# Fitting a helical minibinder to a Clostridium competence protein

How does a binder cover a small hydrophobic patch surrounded by charges of both signs? This site on a competence protein from Clostridium offers valine, alanine and leucine on neighboring helices, bordered by glutamates and lysines. Burying nonpolar surface is generally favorable, but taking water away from charged groups has a cost.

The target sequence: MKKITNCMEISVEECLDKLLEESNGCKCEKCRYDMMAIALNNLKPYYVTTHLGEVITKIKNMEQQSEANIVVEVTKAIKKVHMSPKH

The starting design, a 67-residue minibinder: DDKELIINGVKYLFERFLKNVKWVKREVRKKEKDKRKARKLIRKLVRRLIRIFIRKVITVVRRLINN

Predicted structure:
């Protein structure tokens, strides 16, 4: 079975939800998608196949190199959305 | 403020670091049956993960302070 997955979307969503737990601003679904869009547009996608052994190795290596960038861009996205509330 | 955002980011990186350590221990023990060799390899890989974690923390702090 072959499937292509953008691991950046998974990583950004995980990071965003974790950082929002510690935030006092809006956490609604609309704001979450706005934050994800801002962060993802400033990050390069990482497409991987779903062959288990290869996927695990590639995801681990990519996560180690890009984790700092993900945190930075998600943090900036949260700040931008919270400073420009539509609610 | 910016301090709270930076602390939250570092906390996230630390939680990911702990996950990576658990994963390394599990994978090495699965593939290396000699417990003494496994322990030595785990120590070596965890030292590398610590260096990587420190570098990531420095990057986050520097980039968020500069903006």
């Amino acid at each position: 079975m072959k499937k292509i997955t953008n691991c950046m979307e998974i990583s950004v969503e995980e990071c965003l939800d974790k950082l929002l737990e510690e935030s006092n601003g809006c956490k609604c679904e609309k704001c979450r998608y706005d934050m994800m869009a801002i962060a993802l547009n400033n990050l390069k996608p990482y497409y991987v196949t779903t062959h288990l052994g290869e996927v695990i190795t590639k995801i681990k290596n990519m996560e180690q190199q890009s984790e700092a960038n993900i945190v930075v861009e998600v943090t900036k996205a949260i700040k931008k959305v919270h400073m420009s509330p539509k609610h | 403020d910016d301090k709270e955002l930076i602390i939250n980011g570092v906390k996230y990186l630390f939680e990911r670091f702990l996950k990576n350590v658990k994963w390394v221990k599990r994978e090495v023990r699965k593939k290396e049956k000699d417990k003494r060799k496994a322990r030595k390899l785990i120590r070596k890989l965890v030292r590398r993960l610590i260096r990587i974690f420190i570098r990531k923390v420095i990057t986050v702090v520097r980039r968020l302070i500069n903006n």

All structures here are computed models, and the binding outcomes are predictions drawn from them, not measurements. Each candidate is made from, and compared with, the best design so far, called the reference. Mutations are always in the binder, and target residues are identified as such.

## The two binder helices

What happens with E4D+L64Y, one mutation in each helix?

Result: The candidate scores far below the reference. E4 only grazes target E22, whereas L64 rests against target V72 and T75. A bulky, polar-tipped tyrosine may fit poorly there, but the model cannot place this candidate reliably, and neither mutation is tested alone.

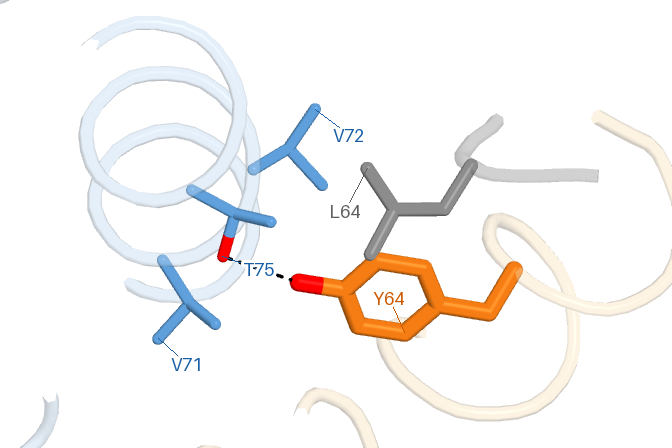
L64Y beside target V71, V72 and T75, with the old side chain gray, the new one orange and target residues blue. In every panel, a dashed line is a polar contact in that particular model; only those that persist from model to model count as bonds in the text.

How does L5I+G9N+L49F compare?

Result: It underperforms in silico and has no dependable bound arrangement. In the reference's first helix, L5 lies against target T75 and K79, and G9 just reaches target L19 and V71. On the second, L49 brushes target Q64. Glycine lets helices approach closely, so asparagine may crowd the interface, though either other mutation could contribute.

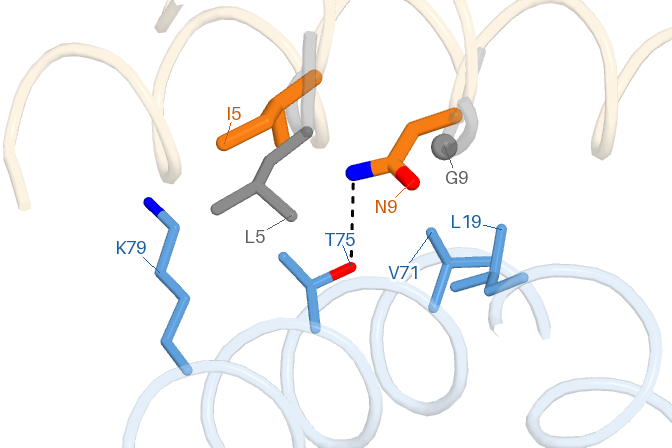
G9N and L5I with target L19, V71, T75 and K79.

What about G9E+K11F+N20I, all on the first helix?

Result: Predicted binding is far weaker, and the placement is uncertain. Phenylalanine cannot keep K11's salt bridge to target E22, while glutamate at 9 would bring both bulk and charge toward nonpolar target L19 and V71. N20 has only a marginal contact with target Q64 to lose.

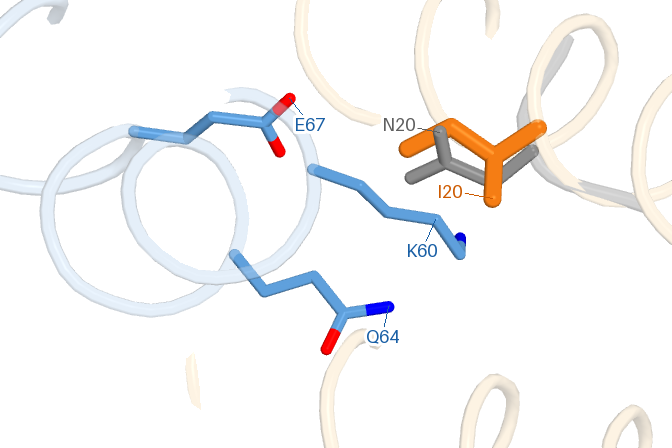
N20I, overlaid on the reference's pose, near target K60, Q64 and E67.

Where does L5Y+K11L land?

Result: It outperforms the reference in silico and replaces it. Y5 keeps leucine's contacts with target T75 and K79, and its ring may cover them more broadly. L11 gives up the salt bridge to target E22 and finds no lasting partner. Tyrosine is a plausible contributor, but the pair cannot be separated.

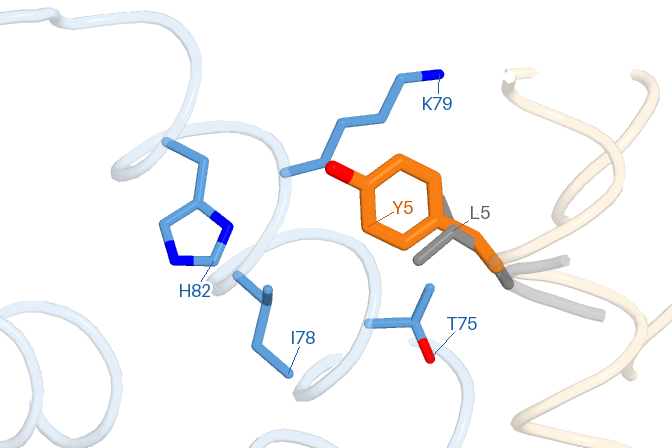
L5Y among target T75, I78, K79 and H82.

## The central patch and its acidic border

With Y5 and L11 in place, what does G9Y+L13K+K56H do?

Result: By the model, this candidate is far less likely to bind, and no reliable complex emerges. Tyrosine may overfill the space at 9. Lysine puts a charge where L13 meets target E67 and V71, and histidine probably cannot maintain the salt bridge from K56, on the second helix, to target E67.

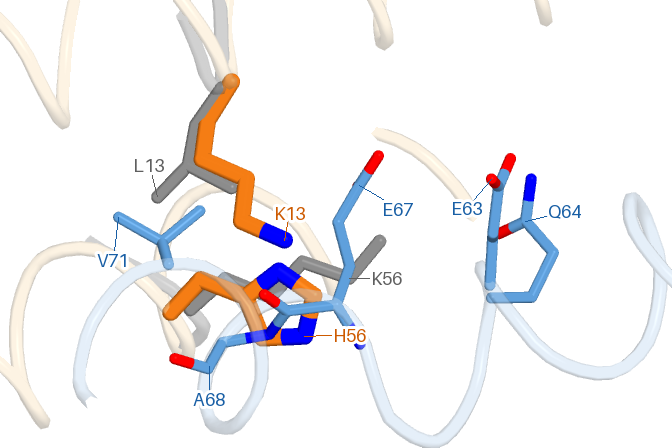
K56H and L13K, overlaid on the reference's pose, with target E63, Q64, E67, A68 and V71.

How does Y5W+R16E+L64M fare?

Result: It scores far below the reference, and the binder shifts. W5 adds contacts with target S23 and I78, and M64 retains target V72 and T75. However, R16's salt bridges from the first helix to target E14, E63 and E67 vanish. Reversing the charge beside that acidic cluster is the likeliest cause, although it is not isolated.

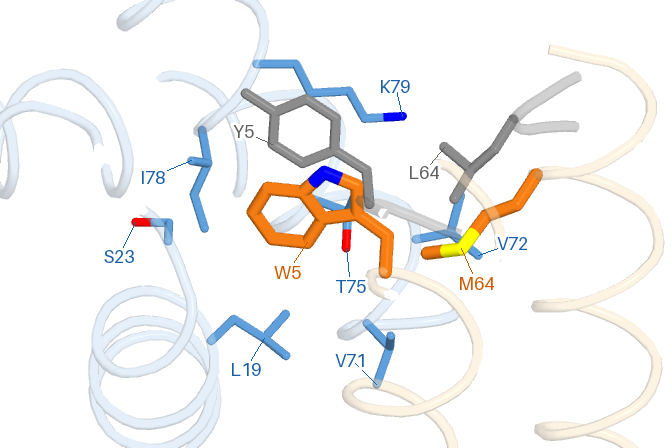
Y5W and L64M near target S23, V72, T75, I78 and K79.

What follows from L49R alone?

Result: Predicted binding is much weaker, with no trustworthy placement of the binder. A long, charged side chain replaces a nonpolar one, but L49 only skims target Q64, so the contacts do not explain a loss this large.

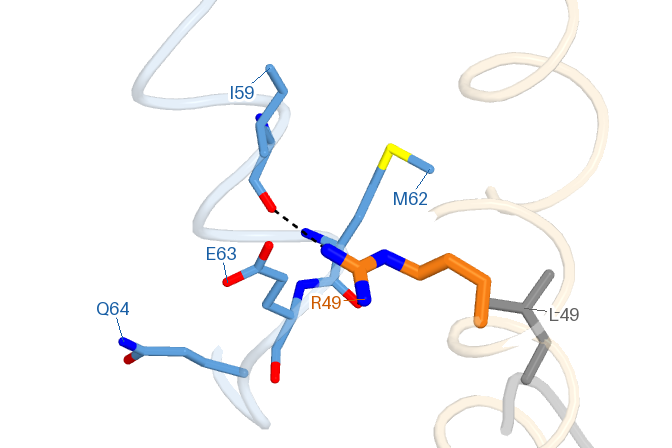
L49R with target I59, M62, E63 and Q64.

And K56N alone?

Result: This candidate scores above the reference and is carried forward. N56 stays against target A68 but loses lysine's salt bridge to target E67. Elsewhere, binder W23 gains target V55 and K58, and binder E27 gains target V55, while some packing is lost, including binder V60 against target V72. The shorter side chain may let the helices settle more favorably.

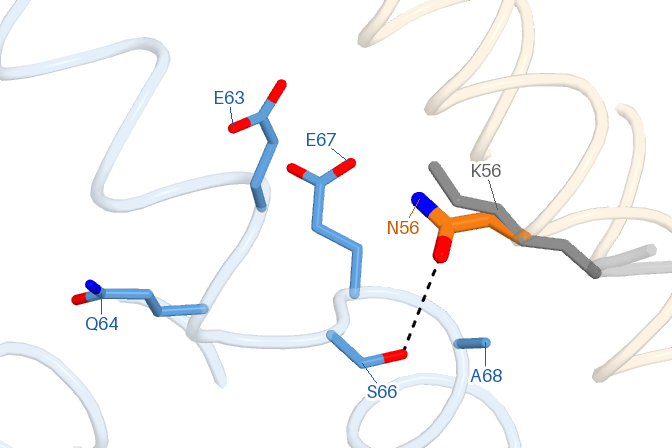
K56N beside target Q64, S66, E67 and A68.

How does this reference respond to L64E?

Result: The candidate underperforms by a wide margin in silico. Leucine's packing against target V72 and T75 gives way to faint contacts with target T75 and K79, and binder R63 loses its salt bridge to target E73. Despite new contacts elsewhere, a carboxylate appears to be a poor cover for this largely nonpolar spot.

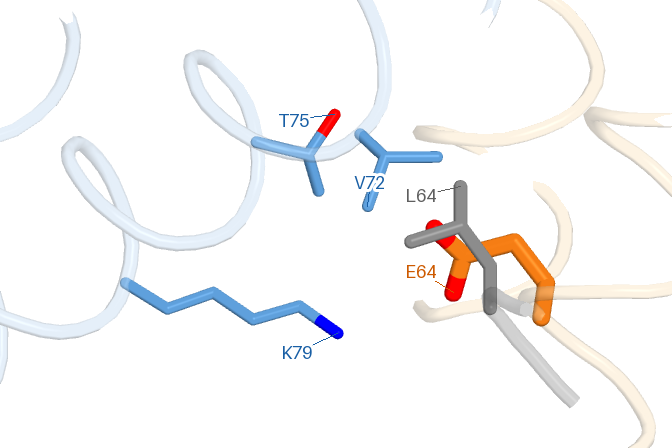
L64E with target V72, T75 and K79.

## The rim of the interface

What is the effect of E15L+N20G on the first helix?

Result: Predicted binding is weaker. L15 cannot form E15's salt bridge to target K18, and G20 loses the contact that N20 now makes with target M62. Glycine may also loosen the helix.

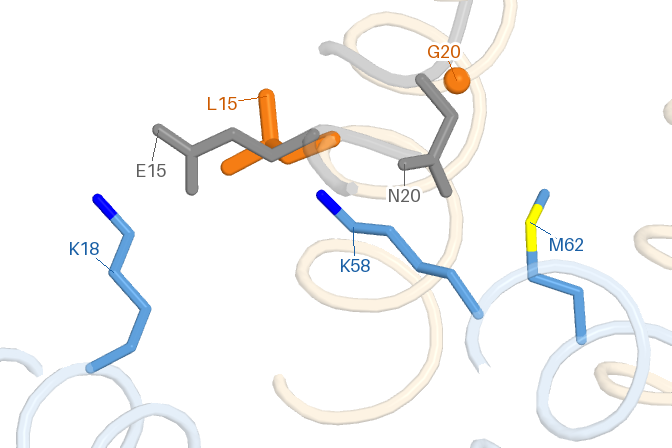
N20G and E15L near target K18, K58 and M62.

Where would you place E15D+W23R+N56I?

Result: It scores about level with the reference, which stays. The shorter D15 scarcely reaches target K18, R23 loses tryptophan's contacts with target V55 and K58, and I56 keeps target A68. The binder shifts, and its Y5 trades target T75 for packing against target I78 and a hydrogen bond to target H82. Gains and losses may cancel.

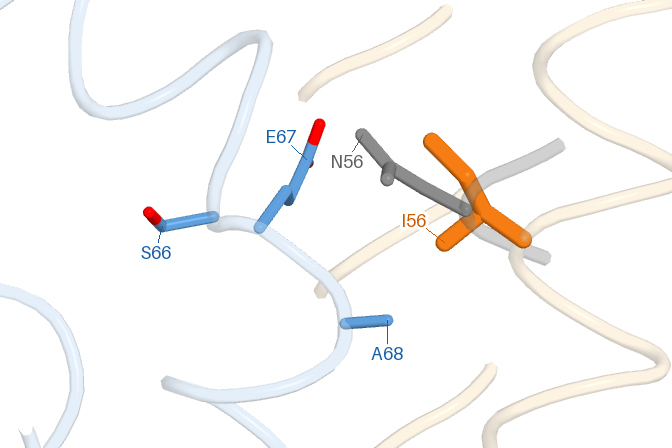
N56I beside target S66, E67 and A68.

What does N8E do near the start of the first helix?

Result: The model rates it less likely to bind. N8 rests against target E22 without carrying a charge. E8 gains a salt bridge to target K18 and touches target L19, but sits close to acidic target E21 and E22. That repulsion may outweigh the gain, and binder R63 also loses its bridge to target E73.

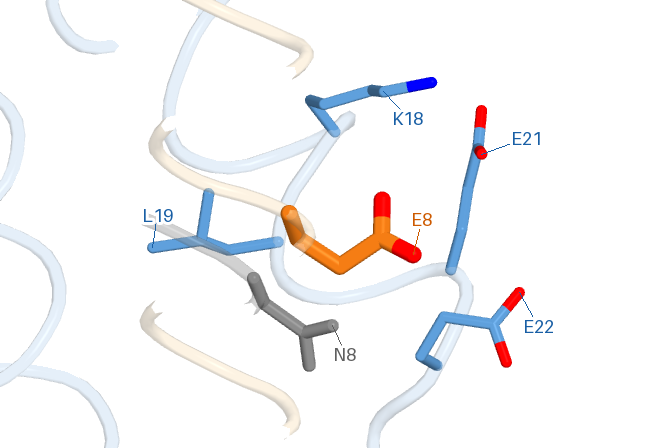
N8E among target K18, L19, E21 and E22.

How about Y5D+N20Q+R63Y?

Result: It scores far below the reference. D5 forms a salt bridge to target K79 and Q20 a hydrogen bond to target E67. On the second helix, however, Y63 lacks arginine's hydrogen bond to target N69 and salt bridge to target E73, and binder L64 loses target V72. These losses, along with removal of the ring at 5, may dominate.

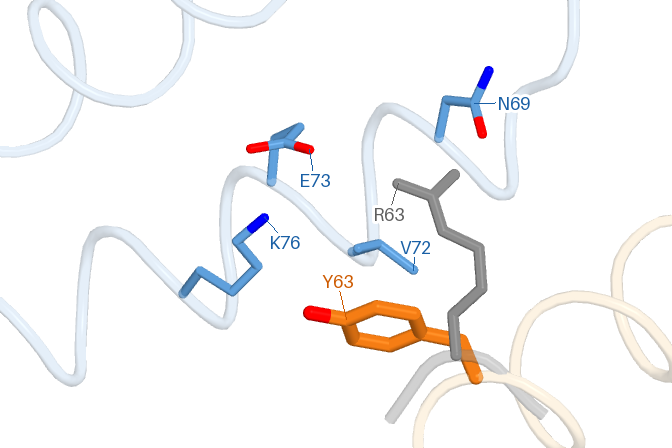
R63Y with target N69, V72, E73 and K76.

What comes of L11K+L49R+N67S?

Result: Predicted binding is stronger, and this becomes the reference. K11 restores the salt bridge to target E22. R49 exchanges leucine's packing against target M62 for a glancing contact with target Q64, while the terminal S67, like N67, hardly engages target K76 and K79. Binder V60 regains target V72, though contacts with target V55 and I59 fade.

The restored bridge may help, but no mutation is isolated. L49R alone scores very poorly in the earlier reference, so its effect seems to depend on the surrounding sequence.

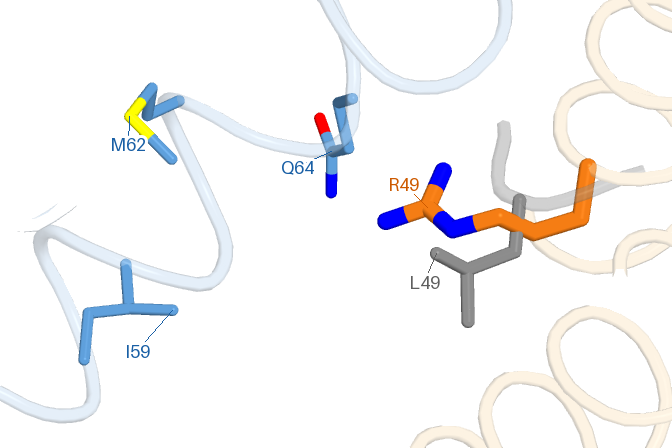
L49R beside target I59, M62 and Q64.

## The surface around target C15 and V71

What happens when Y12F removes a hydroxyl from the first helix?

Result: Predicted binding is essentially unchanged, and the reference keeps Y12. Phenylalanine preserves the contacts with target C15, K18 and V71 and adds target L19, while binder K19 approaches the like-charged target K18. The hydroxyl appears dispensable.

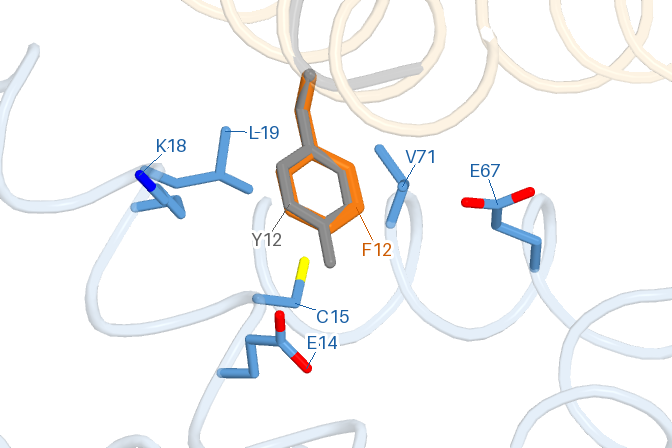
Y12F among target C15, K18, L19 and V71.

And how does Y12V+N56M compare?

Result: It underperforms in silico. V12 touches target K18 and L19 but no longer reaches target C15 or V71. M56 keeps target A68 and adds target E67. Valine is plausibly too short to span the surface that a ring covers, although methionine may share responsibility.

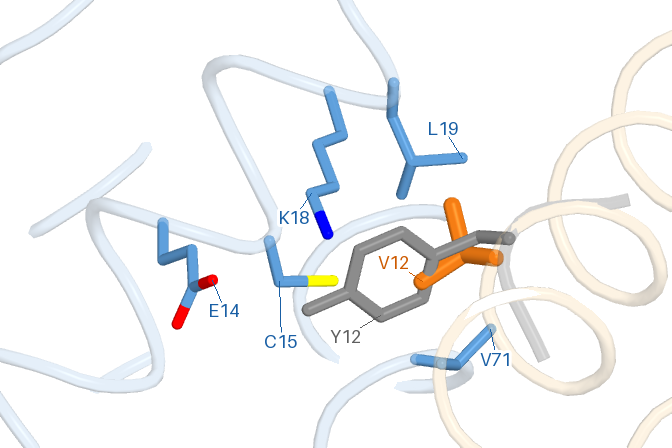
Y12V with target C15, K18, L19 and V71.

## The whole interface

The best design is the reference produced by L11K+L49R+N67S. It differs from the start by L5Y+L49R+K56N+N67S, scores far above it, and has a confidently predicted interface.

Its sequence: DDKEYIINGVKYLFERFLKNVKWVKREVRKKEKDKRKARKLIRKLVRRRIRIFIRNVITVVRRLINS

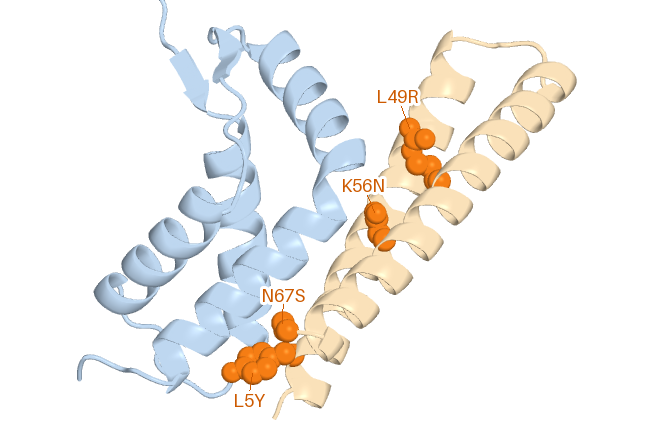
The final complex, with the target pale blue, the binder pale orange and side chains that differ from the start as orange spheres.

What does this target want from a binder? The predictions favor a nonpolar center, with binder L13, V60 and L64 covering target A68, V71, V72 and T75. The best-scoring designs have tyrosine at 5 and an aromatic ring at 12, and keep glycine at 9, though its replacements are tested only in combinations. At 56, beside target A68, neutral asparagine is preferred to lysine.

Around that center, the predictions favor complementary charges: binder R16 for target E14, E63 and E67, and binder R63 for target E73, with a hydrogen bond to target N69. The best design also pairs D2 with target K79 and K11 with target E22, although a design can improve without the latter.

The models argue against acidic residues at 8 and 64, and probably against charge reversal at 16, added bulk at 9 and a small side chain at 12. Position 49 has to be judged in context, and any new salt bridge has to be weighed against the like charges nearby and the packing it displaces.